# Side-chain edits at a nanobody–TonB interface

Target, the energy transducer TonB from Sphingomonas (possibly a single domain): PAPPAPPAPPAPPAPPTVSKAAGLRGNPGQYFGPDAYPPSAQREGAEGRVSAKLSIGTDGRVTDCSILSSSGNRALDDATCRISKARVRFTPAQDAAGNPIASSYTLNIRWQLPQE

Starting binder, a 122-residue nanobody (VHH): QVQLVESGGGLVQAGGSLRLSCAASGLINPPVLMGWFRQAPGKEREFVAAIYYAGNAEYADSVKGRFTISRDNSKNTQYLQMNSLKPEDTAVYYCAAATEITVGGPPEFDYWGQGTQVTVSS

Modelled complex:
């Protein structure tokens, strides 16, 4: 006789109710300063917009980054995620009781070459 | 759909005060930057004040010390407290919001309100 099938995994818990969305802490210049522009993209004259989905932990740090909409330039896309994971900090999302909760955030970056 | 709705404009005597409000709706995330611009007839639109999510504020030199910008992140609403008003402050005031960070170039506001008239009589 065939062995019994393993039991189904338990249903995932319901996500917490978000009362306050995560918000970017600090100023953009703290994270995306003058040296943020990748040199290869600068040499190519590349510009563009990136939309990235960030996973934000309860401590306000970025735990994951995926590109939702590419700039058309891999270096700009990679820099968006690299800087987000390394440097960007958030006030975390909160539930109705004010407890910090994990959440996602859509980060939109416009890469525009510096004017001389 | 994203909407920015201004309120609080009107007619006021020189030396008086007004408080402008702007509520943003329809956004997935709170704006990274909110601000006010103004345009007097026959003049170019000029920057007045802006405030980041964390509360850091920037002001045009012409309004420093007289205007205060603030925001309530739980309501995606910003406020402009305008004190010691002068006739030169007469303009249509536009609420603006930026949902993207600009790197390399100057910041760009991607959502705008319809404007509210502020008239300061001498």
């Amino acid at each position: 006789p065939a062995p019994p099938a393993p039991p189904a995994p338990p249903a995932p818990p319901a996500p917490p109710t978000v009362s306050k969305a995560a918000g970017l802490r600090g100023n953009p210049g703290q994270y995306f300063g003058p040296d943020a522009y990748p040199p290869s993209a600068q040499r190519e004259g590349a510009e563009g917009r990136v939309s990235a989905k960030l996973s934000i932990g309860t401590d306000g740090r970025v735990t994951d980054c995926s590109i939702l909409s590419s700039s058309g330039n891999r270096a700009l896309d990679d820099a968006t995620c690299r800087i987000s994971k390394a440097r960007v900090r958030f006030t975390p999302a909160q539930d109705a009781a004010g407890n910090p909760i994990a959440s996602s955030y859509t980060l939109n970056i416009r890469w525009q070459l510096p004017q001389e | 759909q994203v909407q920015l709705v201004e309120s609080g404009g009107g007619l006021v005597q020189a030396g008086g005060s007004l408080r402008l409000s702007c509520a943003a709706s329809g956004l997935i995330n709170p704006p990274v930057l909110m601000g006010w611009f103004r345009q007097a007839p026959g003049k170019e639109r000029e920057f007045v004040a802006a405030i980041y999510y964390a509360g850091n504020a920037e002001y045009a030199d012409s309004v420093k010390g007289r205007f205060t910008i603030s925001r309530d992140n739980s309501k995606n609403t910003q406020y402009l407290q305008m004190n010691s008003l002068k006739p030169e402050d007469t303009a249509v005031y536009y609420c603006a919001a930026a949902t993207e960070i600009t790197v390399g170039g100057p910041p760009e506001f991607d959502y705008w309100g319809q404007g509210t008239q502020v008239t300061v009589s001498s």

The site combines a TonB loop around A21–F32 with a strand at Y105–W111. The binder's CDR3 pairs backbone to backbone with this strand, while its E100 and E108 form salt bridges with target R49. CDR2 lies against the loop, and CDR1 reaches both elements. Residues are numbered sequentially along each chain, not by an antibody scheme.

All structures and binding effects described here are computed, and none has been measured. Each mutant is made from, and compared with, the best design so far, called the incumbent. Edits always refer to the binder.

## CDR2 and the CDR3 tip

Y52L, in CDR2, ranks level with the starting design, which remains the incumbent. Leucine rests against target N27 and P28 just as tyrosine does, suggesting that neither the aromatic ring nor its hydroxyl is needed here.

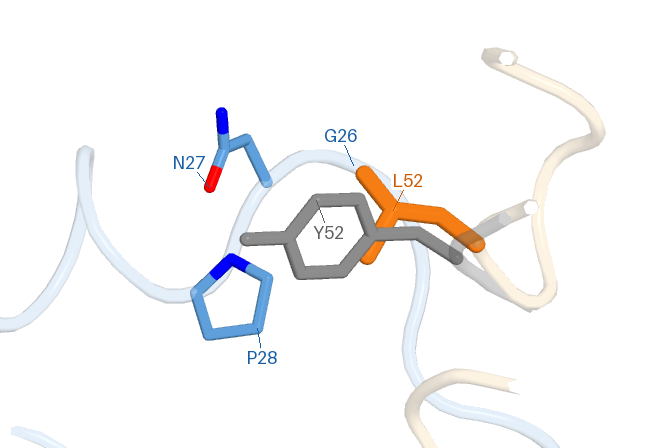
Y52L beside target G26, N27 and P28, with the old side chain in gray, the new one in orange and target residues in blue. The close-ups each come from a single predicted structure, whose polar contacts are dashed; the text follows the consensus of the predictions, so the two can differ.

A54P/V103I/G104N is predicted to be tolerated, without displacing the incumbent. In CDR2, proline keeps alanine's contact with target R25. In CDR3, I103 adds target I109 to its neighbors F32 and W111 but gives up the backbone hydrogen bond to target Q112, which N104 now engages instead. Gains and losses may cancel, although the individual effects cannot be separated.

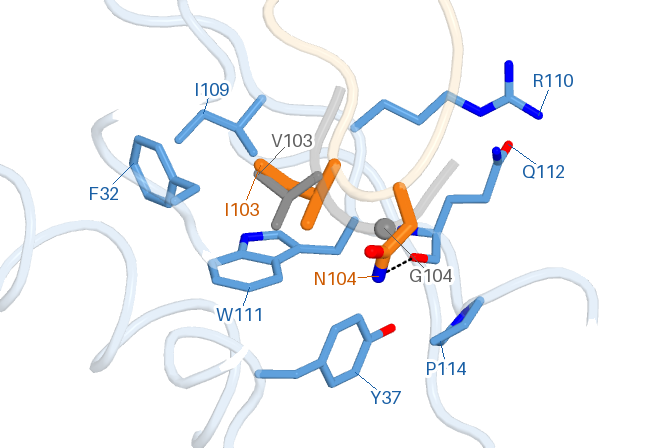
V103I and G104N near target F32, I109, W111 and Q112.

V103F ranks lower and is discarded. Phenylalanine retains target F32 and W111 and spreads onto G33, P34, A36, Y37 and P114, while backbone hydrogen bonds from binder positions 103 and 105 to target Q112 disappear. The previous mutant loses those bonds without penalty, though it forms replacements. The ring may be too bulky to sit here without disturbing the CDR3 tip, despite the extra surface it covers.

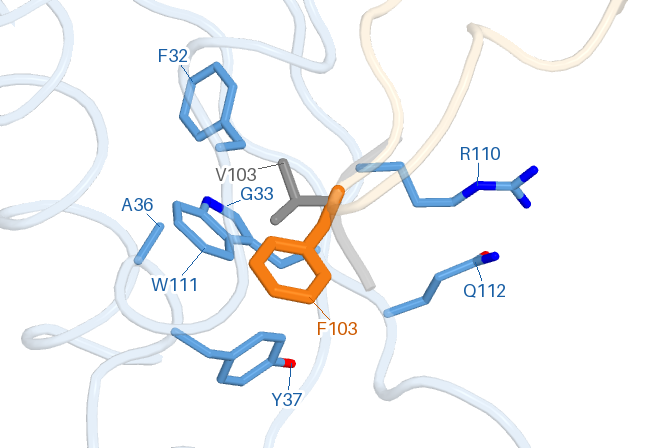
V103F among target F32, G33, Y37 and W111.

## The target loop and its surroundings

V32L/A54D/T102I ranks higher and becomes the incumbent. In CDR1, the longer L32 keeps target L24 and also reaches P28. D54 trades alanine's contact with target R25 for a hydrogen bond to the G26 backbone. I102 gives up threonine's hydrogen bond to target R110 and lies against R110 and Q112, whose long side chains offer nonpolar surface. Each change is chemically plausible, but none can be credited alone.

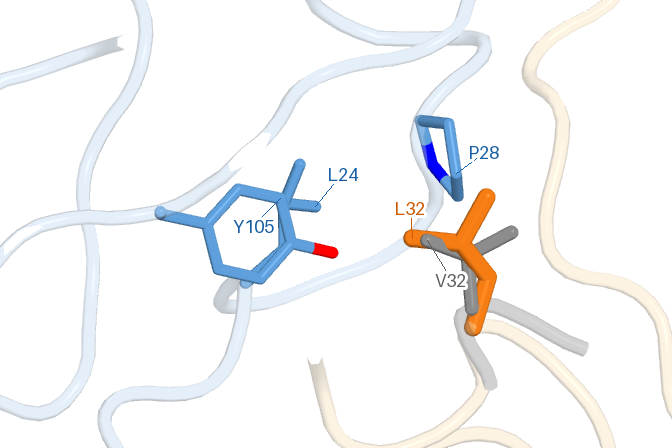
V32L with target L24, P28 and Y105.

L33A, in CDR1, leaves the ranking essentially unchanged and is not retained. Neither leucine nor alanine touches the target consistently in this comparison, which probably explains why removing the bulk matters little.

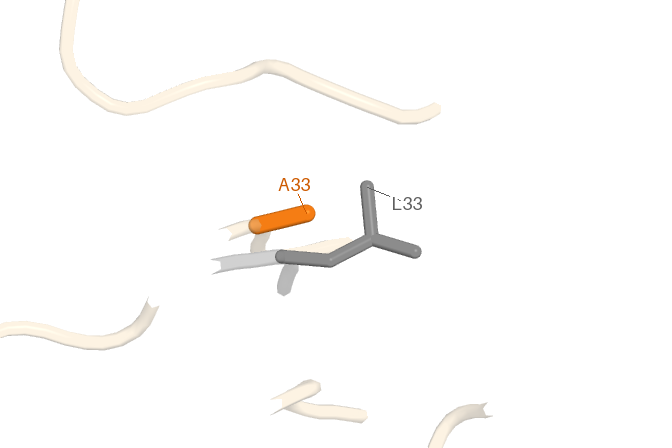
L33A, with no target residue near enough to be drawn.

Y52V is predicted to be advantageous and is carried forward. Tyrosine's contacts with target N27 and P28 give way to a valine contact with G26. Binder D54 now also leans on target R25, and binder P30 gains a backbone hydrogen bond to target Y105. Since leucine brought no benefit in the starting design, the gain may depend on a side chain short enough to let CDR2 settle against the loop.

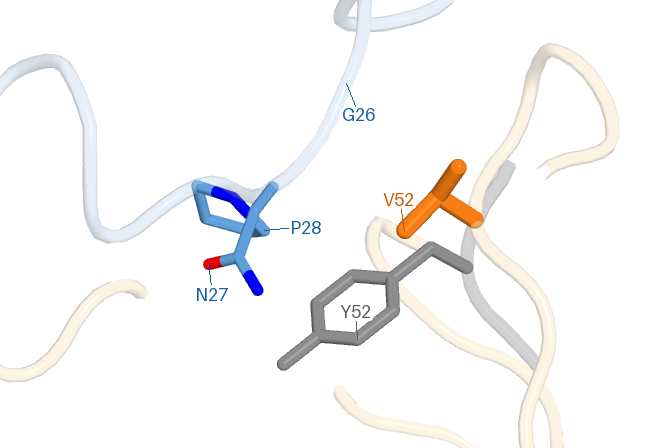
Y52V beside target G26, N27 and P28.

P30L/D54P/G104A ranks far lower and is dropped. L30 preserves proline's contacts with target A21 and Y105, and A104 touches target P34, whereas glycine only grazes Q112 and P114. P54, however, loses aspartate's hold on target R25 and G26, and binder L32, V52 and Y53 also lose contacts with the loop. CDR2 appears to loosen, but proline at 54 was tolerated in an earlier combination, so it cannot be blamed alone.

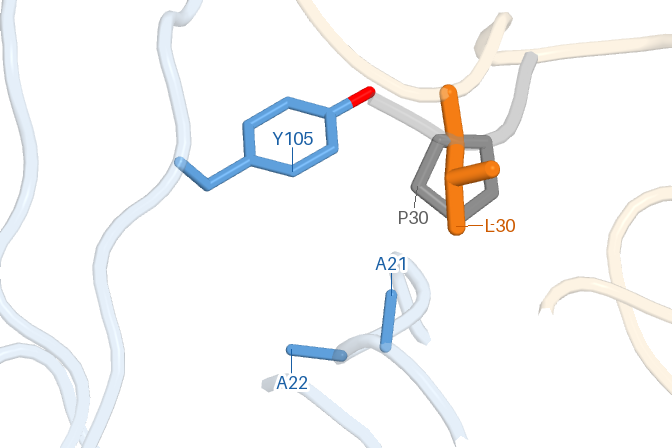
P30L near target A21, A22 and Y105.

For V52I/Y53H/T99I, the predicted damage is large, and the incumbent stands. I52 moves from target G26 to N27. In the incumbent, Y53 hydrogen-bonds to the target A21 backbone and touches A22, G23 and T91; histidine keeps only G23 of these and bonds to the L24 backbone instead. Position 99 in CDR3 skims target N108 with either side chain. Binder P30 also loses target A21 and Y105, suggesting that a changed CDR2 fit spreads to CDR1, though no edit is isolated.

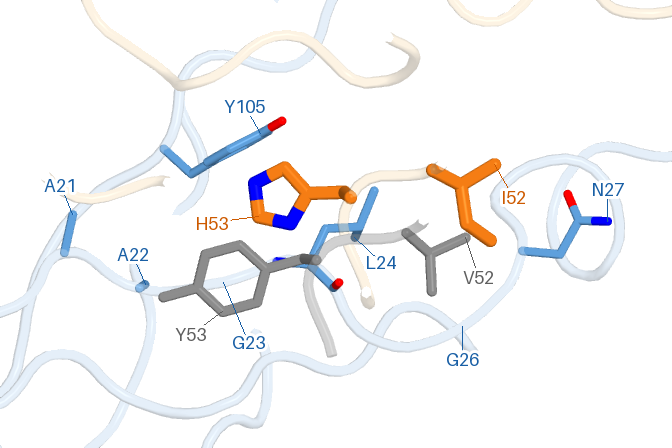
Y53H and V52I along target A21–L24, G26 and N27.

Y53W on its own ranks lower and is not kept. Tryptophan still meets target G23 and T91 but loses A22 and the hydrogen bond to A21. The P30 bond to target Y105 and a contact between framework N73 and target K20 also go. Tyrosine's hydroxyl probably reaches the A21 backbone in a way that neither tryptophan nor histidine reproduces.

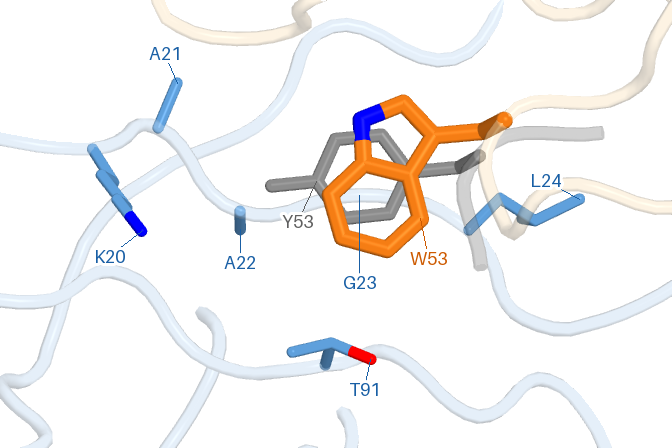
Y53W near target A21, A22, G23 and T91.

## CDR1 and CDR3 along the target strand

I28L, in CDR1, is predicted to be tolerated, and the incumbent is unchanged. Leucine makes fuller contact with target T106 than isoleucine does, and binder V52 picks up target N27. These additions seem too peripheral to affect the ranking.

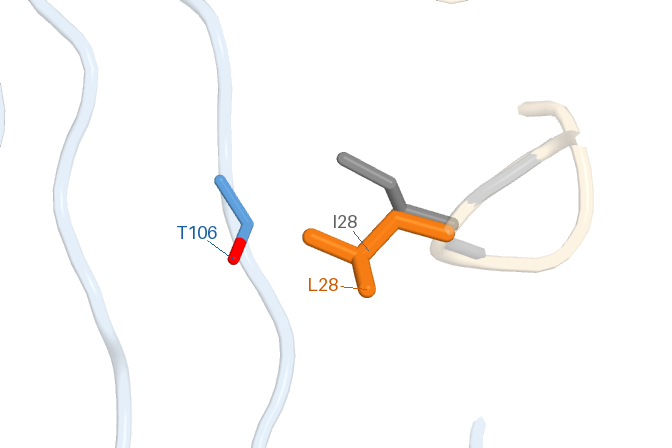
I28L next to target T106.

N29W is predicted to be severely damaging and is set aside. Asparagine sits against target Y105 and T106 and hydrogen-bonds to the T106 backbone, whereas tryptophan finds no lasting contact. Binder P30, L32 and V52 lose target A21, L24 and G26, respectively, while I28 and Y53 acquire new neighbors. The indole probably cannot fit beside the strand and displaces the surrounding loops.

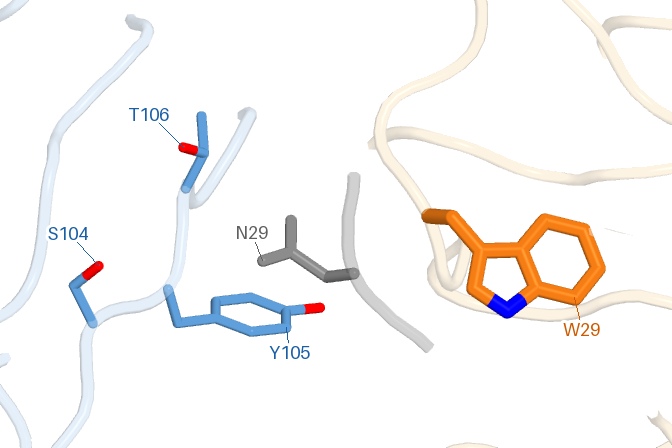
N29W beside target S104, Y105 and T106.

With I101M, in CDR3, the ranking holds steady, so isoleucine stays. Both side chains occupy the hydrophobic patch formed by target P28, F32, L107 and I109, and both variants keep the backbone hydrogen bonds to target N108 and R110. Methionine also reaches target L24, to no evident benefit. The patch appears to accept either a branched or a flexible nonpolar residue.

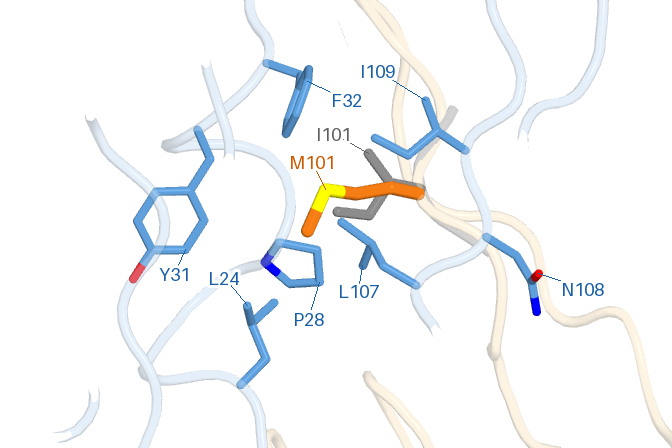
I101M among target L24, P28, F32, L107 and I109.

V103T likewise ranks alongside the incumbent and is not adopted. Threonine keeps target F32, W111 and the backbone bond to R110, and adds I109. Its hydroxyl appears to replace the main-chain bond to target Q112, while binder P30 loses its bond to target Y105. Taken with the isoleucine and phenylalanine mutants, this suggests that a compact, β-branched shape matters more here than strict hydrophobicity.

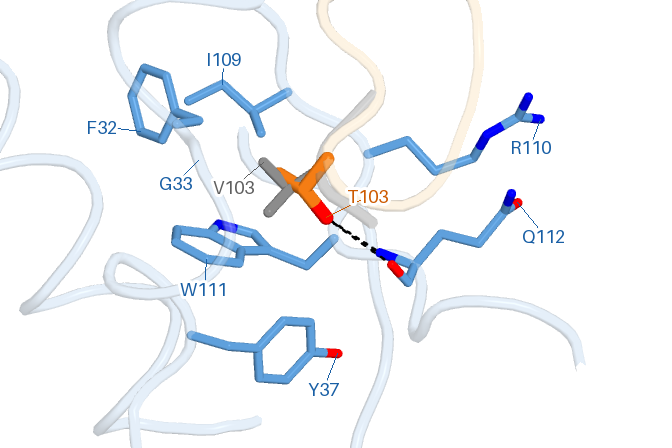
V103T with target F32, I109, W111 and Q112.

N29S ranks higher, giving a new incumbent. Serine touches less of target T106 than asparagine does, but preserves the hydrogen bond to its backbone and the contact with Y105. Binder P30 now also rests on target Y105. A shorter polar side chain may supply the same bond while drawing CDR1 closer to the strand.

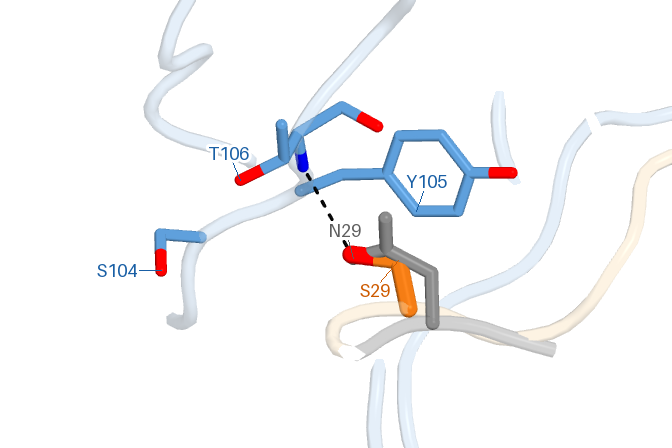
N29S beside target S104, Y105 and T106.

S29Y is predicted to be damaging, and serine is retained. Tyrosine touches target Y105 and T106 but forms no hydrogen bond to the T106 backbone, and binder P30 loses both target A21 and Y105. As with tryptophan, an aromatic ring seems to cost both the polar anchor and the seating of the neighboring proline.

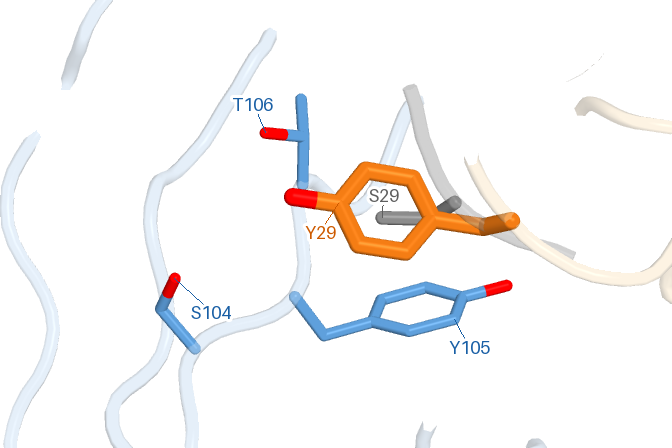
S29Y beside target S104, Y105 and T106.

L32Y/T99P/E108P ranks far lower and is rejected. In the incumbent, L32 covers target L24 and P28, T99 lies at the margin of target N108, and E108 forms a salt bridge with target R110. The mutant cannot be placed reliably on the target, so its contacts offer no explanation. Crowding by tyrosine, loss of the charge and distortion of CDR3 by the prolines are all possible causes.

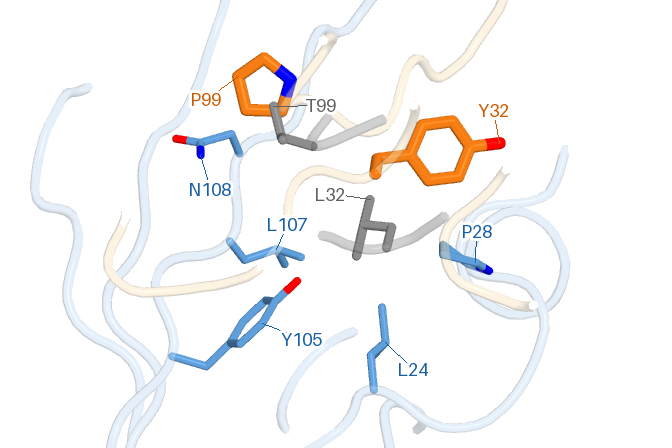
L32Y and T99P near target L24, P28, L107 and N108.

## The assembled interface

The best design carries N29S/V32L/Y52V/A54D/T102I. It ranks far higher than the starting nanobody, and its interface is predicted with confidence.

Final sequence: QVQLVESGGGLVQAGGSLRLSCAASGLISPPLLMGWFRQAPGKEREFVAAIVYDGNAEYADSVKGRFTISRDNSKNTQYLQMNSLKPEDTAVYYCAAATEIIVGGPPEFDYWGQGTQVTVSS

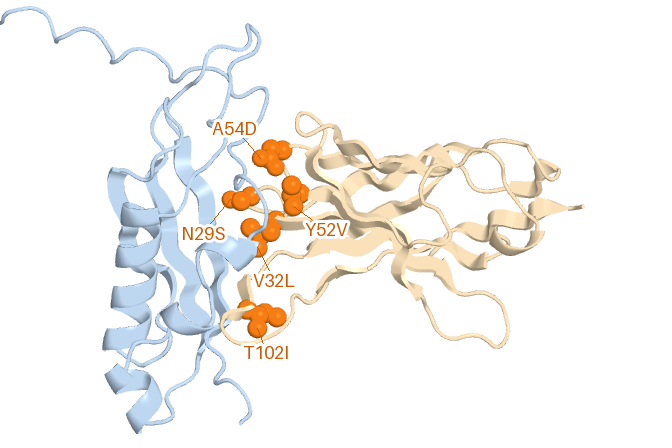
The whole final complex, with the target in pale blue, the binder in pale orange and side chains that differ from the start as orange spheres.

The predictions favor a CDR3 that pairs with the backbone of target N108 and R110. Binder position 101 suits isoleucine or methionine in the patch around target F32, and position 103 suits a compact, β-branched residue against target F32 and W111. Binder E100 and E108 complement target R49 and R110, although neither charge is tested alone.

In CDR1, the favored arrangement is a small hydrogen-bonding residue at 29, ideally serine, facing the target T106 backbone, with P30 seated on target A21 and Y105. In CDR2, it is a short valine at 52 against target G26 and a tyrosine at 53 reaching the target A21 backbone. Binder L32, D54 and I102 are supported as a set, whereas positions 28 and 33 appear permissive for the edits tried.

The predictions argue against large aromatics at binder positions 29 and 103, against tryptophan at 53, and against combinations that unseat CDR1 and CDR2 from the target loop. Close fit and hydrogen bonds to the target backbone appear to count for more than added bulk.